Substitutions in a minibinder against a Vibrionaceae mobile element protein

The target was a mobile element protein from Vibrionaceae, possibly a single domain of it.

Target sequence: MAAKYVAPYRTKGKNDLNVAVAICEAVQRPATLFVPIKSPEQQAIFSVHRMREHWVRDQTAIMNRIRALLSELGLVTPVGRSSLMKHVPLIFEDAESELPQLARVVIHDAYQHLDALNQRIANNEQTFESFAKISNSVQRIMKVRGVGPQTATAILASIGNGAQFDKGRDFSAWLS

Starting binder sequence: GLSPEEKEELKEQAAELIEEANKLAKKYRKEYEEYVAKYGDDDLPASLSNLSYTIDELFGIAGEIIRILLEND

The predicted pose of the binder on its target:
């Protein structure tokens, strides 16, 4: 019974929830109360994940605003964050372009905001790594192949509070 | 309780679900960024919503398996 749990999920379909129920029933374990996270540090890591979700969404939004502004000024940039991060500084440094000075100020301000968001997201990632070094629960979750500190802390946050993953975009943003 | 063999099998099943979910999450991010760059983020297409729900379902199932493993350590 247990050996067959994963095969249905590899063929994605409408039955994924039914297979999840079958796995839980085959193990013959009732849903048990997950031990609540009680320490202030653990509560803080959940807050770090929530704020990171906001920074990631803000990052996408400000990139789109920069791209739209450049497009209105006749400058088309390739889609993608890494490409934008490369091209905007070059545009800003090109004194021979016909870009008006006011537009340069606006682009510079928006780019500084984007850079600050990038730094906040990077700091969050370091926070997850530091927490994983001291949390027994996170270390146990990380024994699962392919699970690093960011994924493990997000899983712990989501399982421990009984929250449903049906706010699905939020969970996907946590892992992206 | 769970035998050592059953624990290892559940751990492998959780790993496979997470691997698939991570693969789909990379696909979702690429498609999301491309769509939003062209059309904005007001009305995301059903294909992105369906992909998002599938990713969350896979992580949810993996999370339930992990919870069972933690209970039986």

All structures and effects were computed, not measured, with each effect obtained by comparing predicted interfaces.

1. The first substitution was Ile66 to Thr, in the binder's second helix, where isoleucine had packed against the target's Ile141, Val144 and Ile155. Due to this change, the predicted interaction was severely undermined. The variant could not be placed on the target with confidence. Threonine keeps the branched shape but is smaller and carries a hydroxyl, so it probably filled this hydrophobic patch poorly. The starting binder remained the parent sequence.

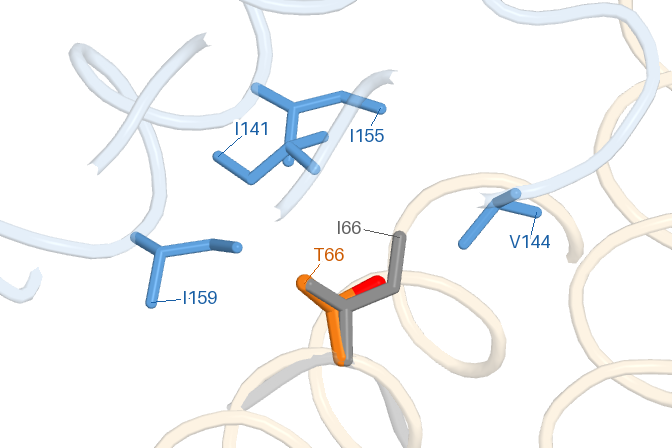
Ile66 to Thr, overlaid on the parent's pose near target Ile141, Val144 and Ile155, with the old side chain gray, the new one orange and target residues blue. In every panel, a dashed line is a polar contact in that particular model; some don't hold up in repeat predictions, and the text doesn't count them.

2. Glu57, a second-helix residue with no consistent target contact, was changed to Ala. This left the binder's predicted hold looser than that of the parent sequence. Alanine made no lasting contact either, although the binder shifted position. The contacts did not explain the loss, and the substitution was dropped.

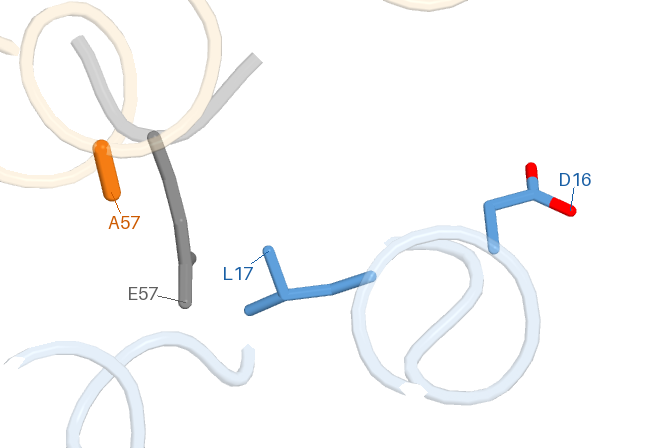
Glu57 to Ala, with target Asp16 and Leu17.

3. In the binder's first helix, Ala15, which had rested against Arg145 in a target loop, was changed to Met. The variant's predicted affinity decreased sharply, and no reliable binding arrangement emerged. An alanine methyl group lets a helix lie close to its partner, and the longer methionine probably found no room. Alanine was retained.

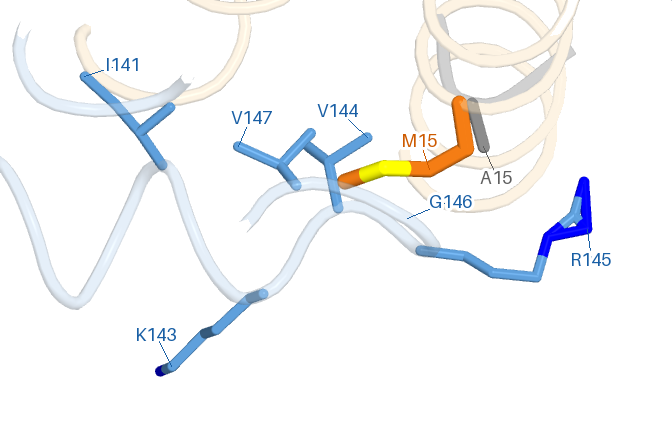
Ala15 to Met, overlaid on the parent's pose beside target Val144, Arg145 and Gly146.

4. Ala25 to Glu altered a first-helix position that had no steady contact with the target. Put simply, the binder was predicted to stick less tightly. The glutamate grazed the target's Ser172, Leu175 and Ser176. As the binder moved, its Ile68 met target Val27, and its Arg29 left the like-charged target Arg81. Both changes looked helpful, but may have been outweighed by the cost of placing a carboxylate beside a leucine. The parent sequence stood.

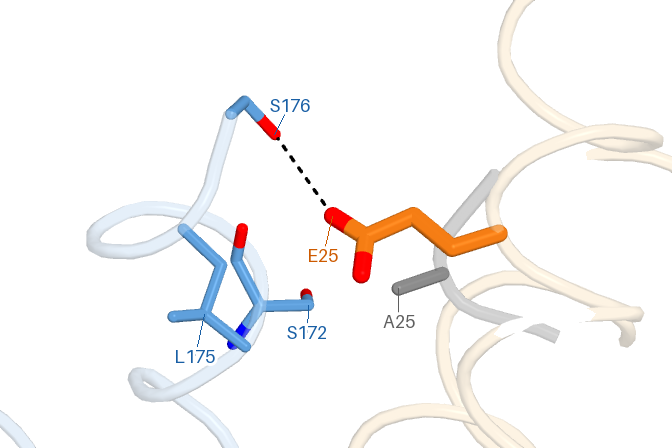
Ala25 to Glu, with target Ser172, Leu175 and Ser176.

5. Ser52 of the second helix, which had lightly touched the target's Gly168, Arg169 and Ser172, was changed to Leu. The predicted interaction kept roughly the strength of the parent sequence. Leucine packed against target Gly168 and Phe171, and in the adjusted pose the binder's Phe59 reached target Trp174. The site apparently had room for a larger nonpolar group without rewarding it, and serine stayed.

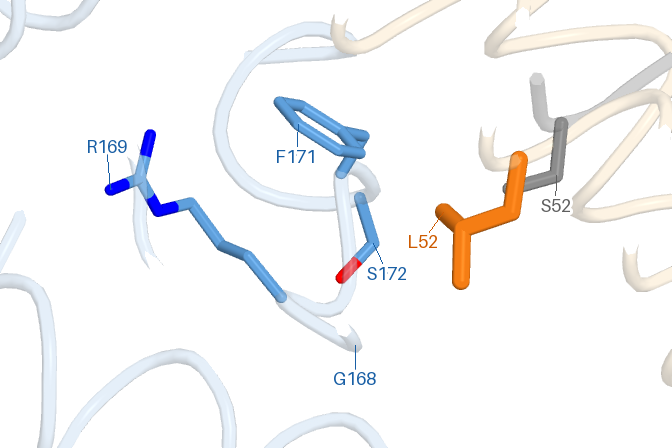
Ser52 to Leu, with target Gly168, Arg169, Phe171 and Ser172.

6. Leu70 to Glu replaced a residue near the end of the second helix that had packed against the target's Arg140 and Ile141 and made a backbone hydrogen bond with Arg140. Owing to this substitution, the modelled interaction was greatly weakened, and no trustworthy pose was found. Glutamate could in principle pair with the arginine, but leucine's nonpolar cover over Ile141 and the arginine's hydrocarbon stem probably mattered more. Leucine was kept.

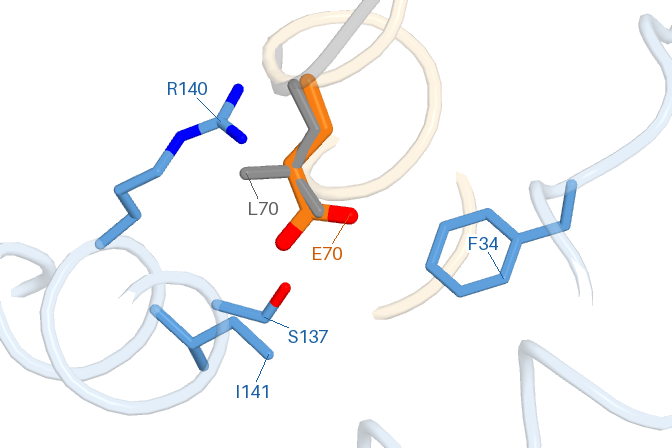
Leu70 to Glu, overlaid on the parent's pose near target Arg140 and Ile141.

7. The binder's Ala15, the neighbor of target Arg145, was next changed to Gln. This left the computed hold far looser than that of the parent sequence, with the binder's placement uncertain. Polar glutamine and nonpolar methionine are similar in length, and their shared result suggested that size was the obstacle. The parent sequence was unchanged.

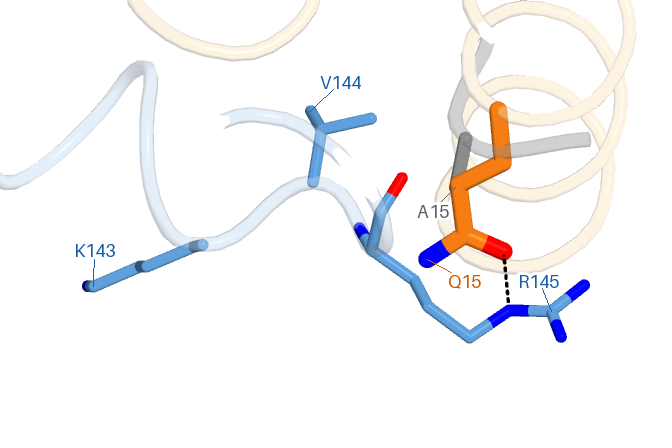
Ala15 to Gln, with target Lys143, Val144 and Arg145.

8. Ile66 to Trp returned to the binder residue that had lain against target Ile141, Val144 and Ile155. The variant's expected affinity fell steeply, and it had no dependable pose. Tryptophan is largely hydrophobic, but its rigid double ring was probably too bulky. Together with the threonine result, this pointed to a site that needed both nonpolar character and a close match in size. Isoleucine remained.

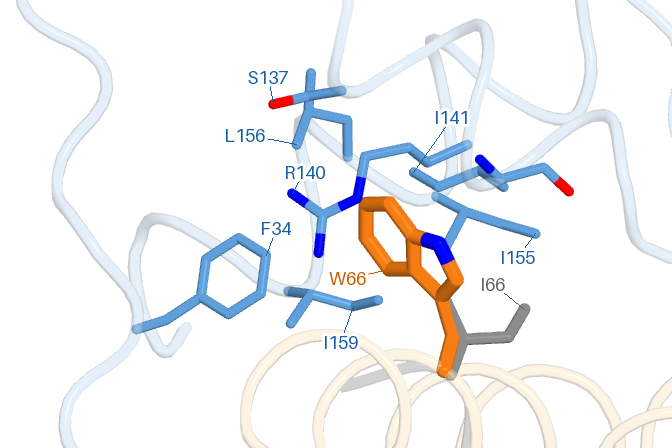
Ile66 to Trp, overlaid on the parent's pose among target Ile141, Ile155 and Ile159.

9. Ile18, which had packed from the first helix onto the target's loop residue Val147, was changed to Met. In short, the binder was predicted to stick much less tightly, and its position on the target could not be established. The two side chains are nonpolar and similar in volume, so shape was the likely difference: a flexible, unbranched chain may not reproduce isoleucine's compact fit. The substitution was discarded.

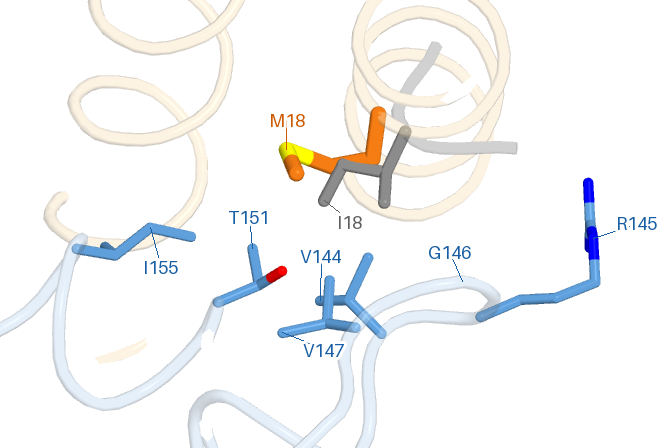
Ile18 to Met, with target Gly146, Val147, Thr151 and Ile155.

10. Lys11 to Asn altered a first-helix residue that had only brushed the target's Lys143 and Val144. The variant's predicted interaction gained strength over the parent sequence. The binder shifted, and asparagine lightly touched the same two residues as well as target Arg145. Such faint contacts explained little, but removing a positive charge from beside Lys143 and Arg145 may have eased repulsion. This variant became the parent sequence.

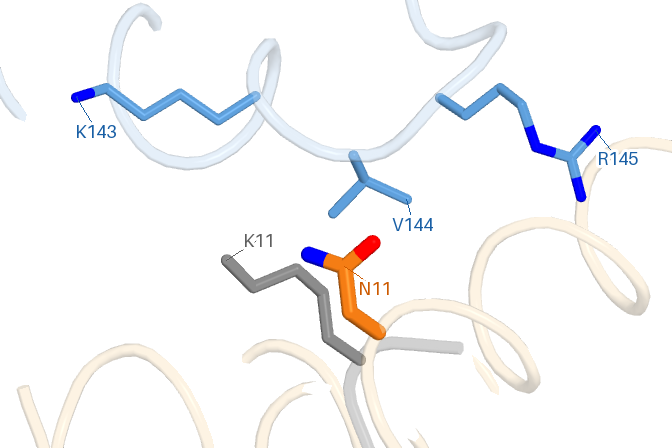
Lys11 to Asn, with target Lys143, Val144 and Arg145.

11. In the new parent sequence, the binder's Glu57 just reached target Leu17, and it was changed to Tyr. As a result, the predicted interaction was undermined. The ring packed against target Leu17 and Ala20, while the binder's Phe59 lost contact with target Ile155. Since both small alanine and large tyrosine had fared worse, glutamate's charge or polarity may have contributed something that the contacts did not show. It was retained.

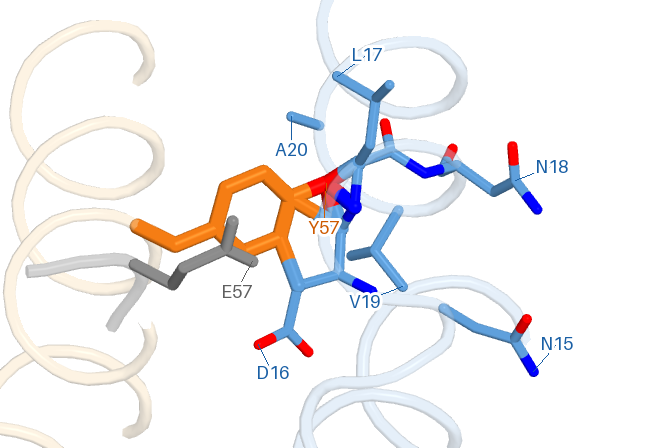
Glu57 to Tyr, with target Asp16, Leu17 and Ala20.

12. Phe59 to Gln replaced a second-helix ring that had nestled among the target's Ala154, Ile155, Phe171 and Leu175. This left the modelled hold looser than that of the parent sequence. Glutamine packed only against target Trp174, and the binder moved. Its Leu17, Ala25 and Tyr28 lost target Tyr9, Leu175 and Ser172, respectively, while its Leu10 and Leu58 gained target Ile23 and Tyr9. Binder Glu16 also approached the like-charged target Asp16. A polar amide was probably a poor occupant for so hydrophobic a pocket, and it was not adopted.

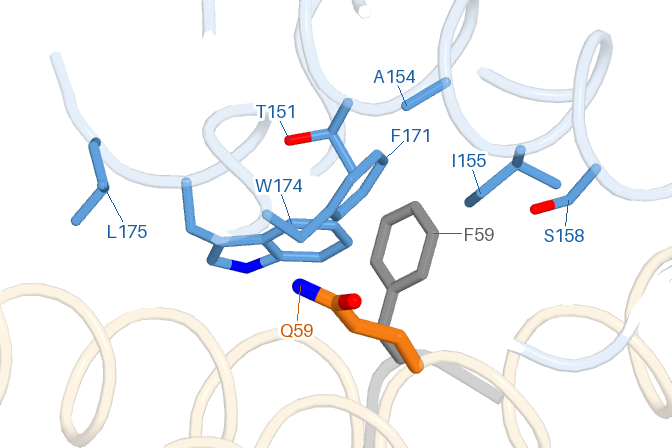
Phe59 to Gln, with target Ala154, Ile155, Phe171, Trp174 and Leu175.

13. The binder's Glu57, in marginal contact with target Leu17, was changed to Pro. The variant's predicted affinity decreased. Proline found no stable partner, and in the shifted pose binder Ile18 gained target Gly146, while binder Ala25 and Phe59 parted from target Leu175 and Ile155. Proline can distort a helix, but alanine and tyrosine had also lost ground, so removal of glutamate may have been the common cause. The parent sequence was kept.

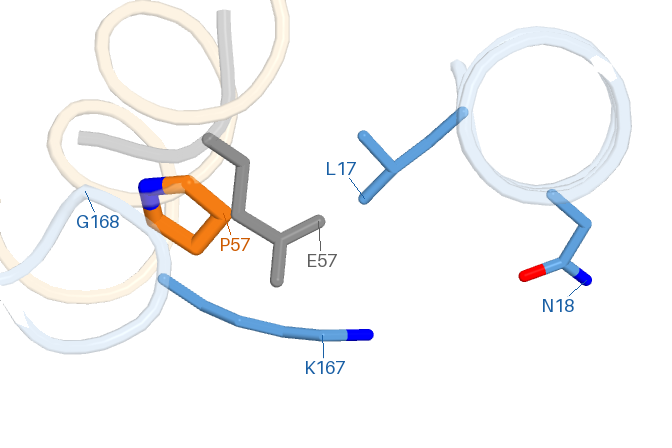
Glu57 to Pro, with target Leu17, Asn18, Lys167 and Gly168.

14. Gln13 to Val changed a first-helix residue that had packed against target Val6 and Tyr9 and hydrogen-bonded to the Val6 backbone. Put simply, the binder was expected to stick about as tightly as before. Valine lay against target Asp16 and Ala20 in an altered pose. Binder Glu6 and Leu10 gained target Ile23, binder Glu9 neared the like-charged target Asp16, and binder Ala25, Tyr28 and Phe59 each lost a contact. Gains and losses perhaps cancelled, and the hydrogen bond seemed dispensable. Glutamine stayed.

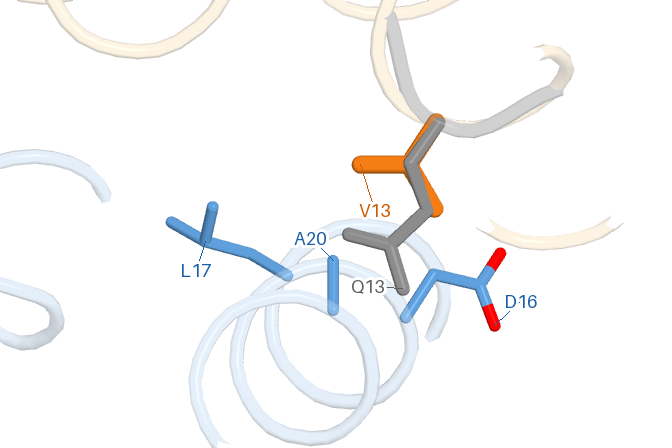
Gln13 to Val, with the parent binder overlaid on the new pose near target Asp16, Leu17 and Ala20.

15. The binder's Asn11, which had skimmed target Lys143, Val144 and Arg145, was changed to Asp. The predicted interaction lost a great deal of strength against the parent sequence. Aspartate formed a salt bridge with target Arg140, but the binder moved, its Leu70 lost the backbone hydrogen bond with that arginine, and its Phe59 left target Ile155. The new ion pair may have drawn Arg140 out of a more useful arrangement. Neutral asparagine, which had outperformed both a positive and a negative residue, was retained.

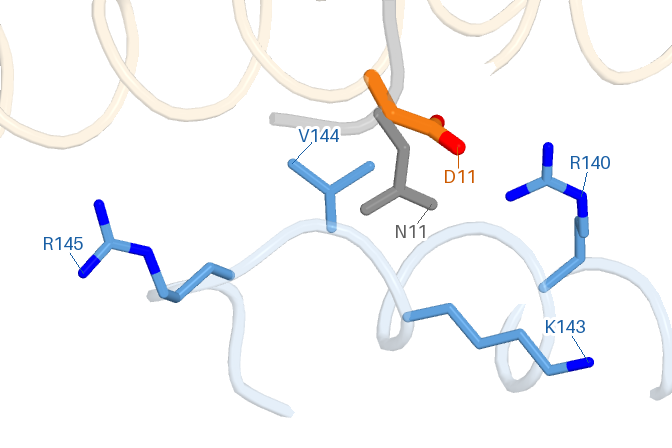
Asn11 to Asp, with target Arg140, Lys143, Val144 and Arg145.

16. Glu20 to Asp shortened a first-helix side chain that had no persistent target contact. With this substitution, the computed interaction was essentially undisturbed. Aspartate likewise had no regular partner and preserved the charge, which probably accounted for the tolerance. The binder's Tyr28 and Phe59 slipped from target Ser172 and Ile155 as the pose changed, so losing those contacts was not always costly. The substitution was not carried forward.

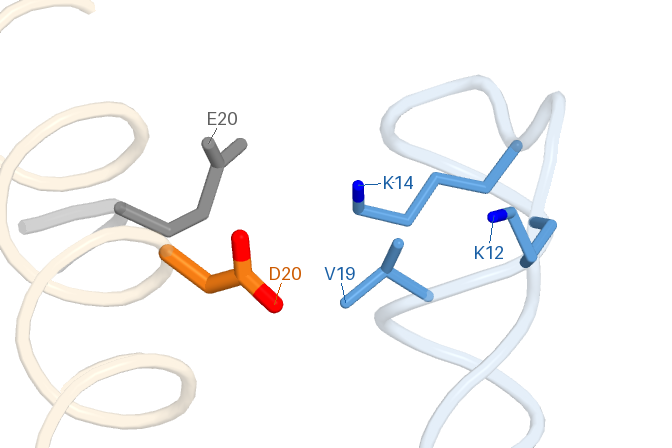
Glu20 to Asp, with target Lys12, Lys14 and Val19.

17. The binder's Phe59, seated among target Ala154, Ile155, Phe171 and Leu175, was changed to Met. This left the predicted hold tighter than that of the parent sequence. Methionine kept all of those partners except Ala154. The binder settled differently, with its Leu10 packing on target Ile23, its Ser52 hydrogen-bonding to target Ser172, and its Leu17 leaving target Tyr9. Methionine is nonpolar, unlike glutamine, and more pliable than phenylalanine, so it may have filled the pocket while letting the helices seat better. The substitution was adopted.

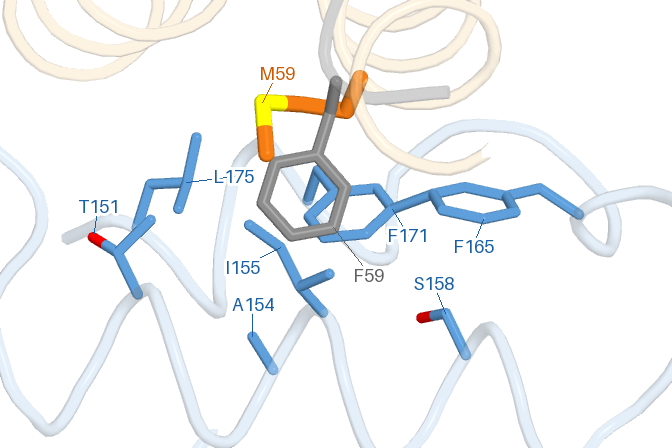
Phe59 to Met, with target Ala154, Ile155, Phe171 and Leu175.

The best design carried Lys11 to Asn and Phe59 to Met. It had a confidently modelled interface and was predicted to bind far better than the starting binder.

Final binder sequence: GLSPEEKEELNEQAAELIEEANKLAKKYRKEYEEYVAKYGDDDLPASLSNLSYTIDELMGIAGEIIRILLEND

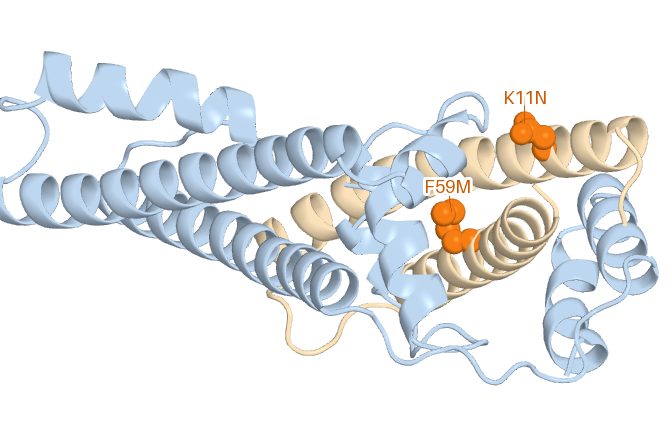
The whole final complex, with the target pale blue, the binder pale orange and the side chains of Asn11 and Met59 as orange spheres.

Against this target, the predictions favored closely fitted nonpolar side chains. On the binder's second helix, these were Ile66 against target Ile141, Val144 and Ile155, Leu70 against target Arg140 and Ile141, and flexible Met59 against target Ile155, Phe171 and Leu175. On the first helix, the target loop from Val144 to Val147 was best met by neutral Asn11, small Ala15 and branched Ile18. The binder's Glu12 and Glu19 paired with target Arg145, its Glu33 with Arg81 and its Asp73 with Arg140, although these salt bridges were never tested by substitution.

The predictions also favored keeping binder Glu57, for reasons that remained unclear, while positions 13, 20 and 52 each tolerated the one alternative tried. They disfavored long side chains at binder position 15, an unbranched chain at 18, a polar or oversized residue at 66, a polar one at 59, a charge at 11, and glutamate at 25 or 70. Added packing or a new salt bridge was not, by itself, enough to improve predicted binding.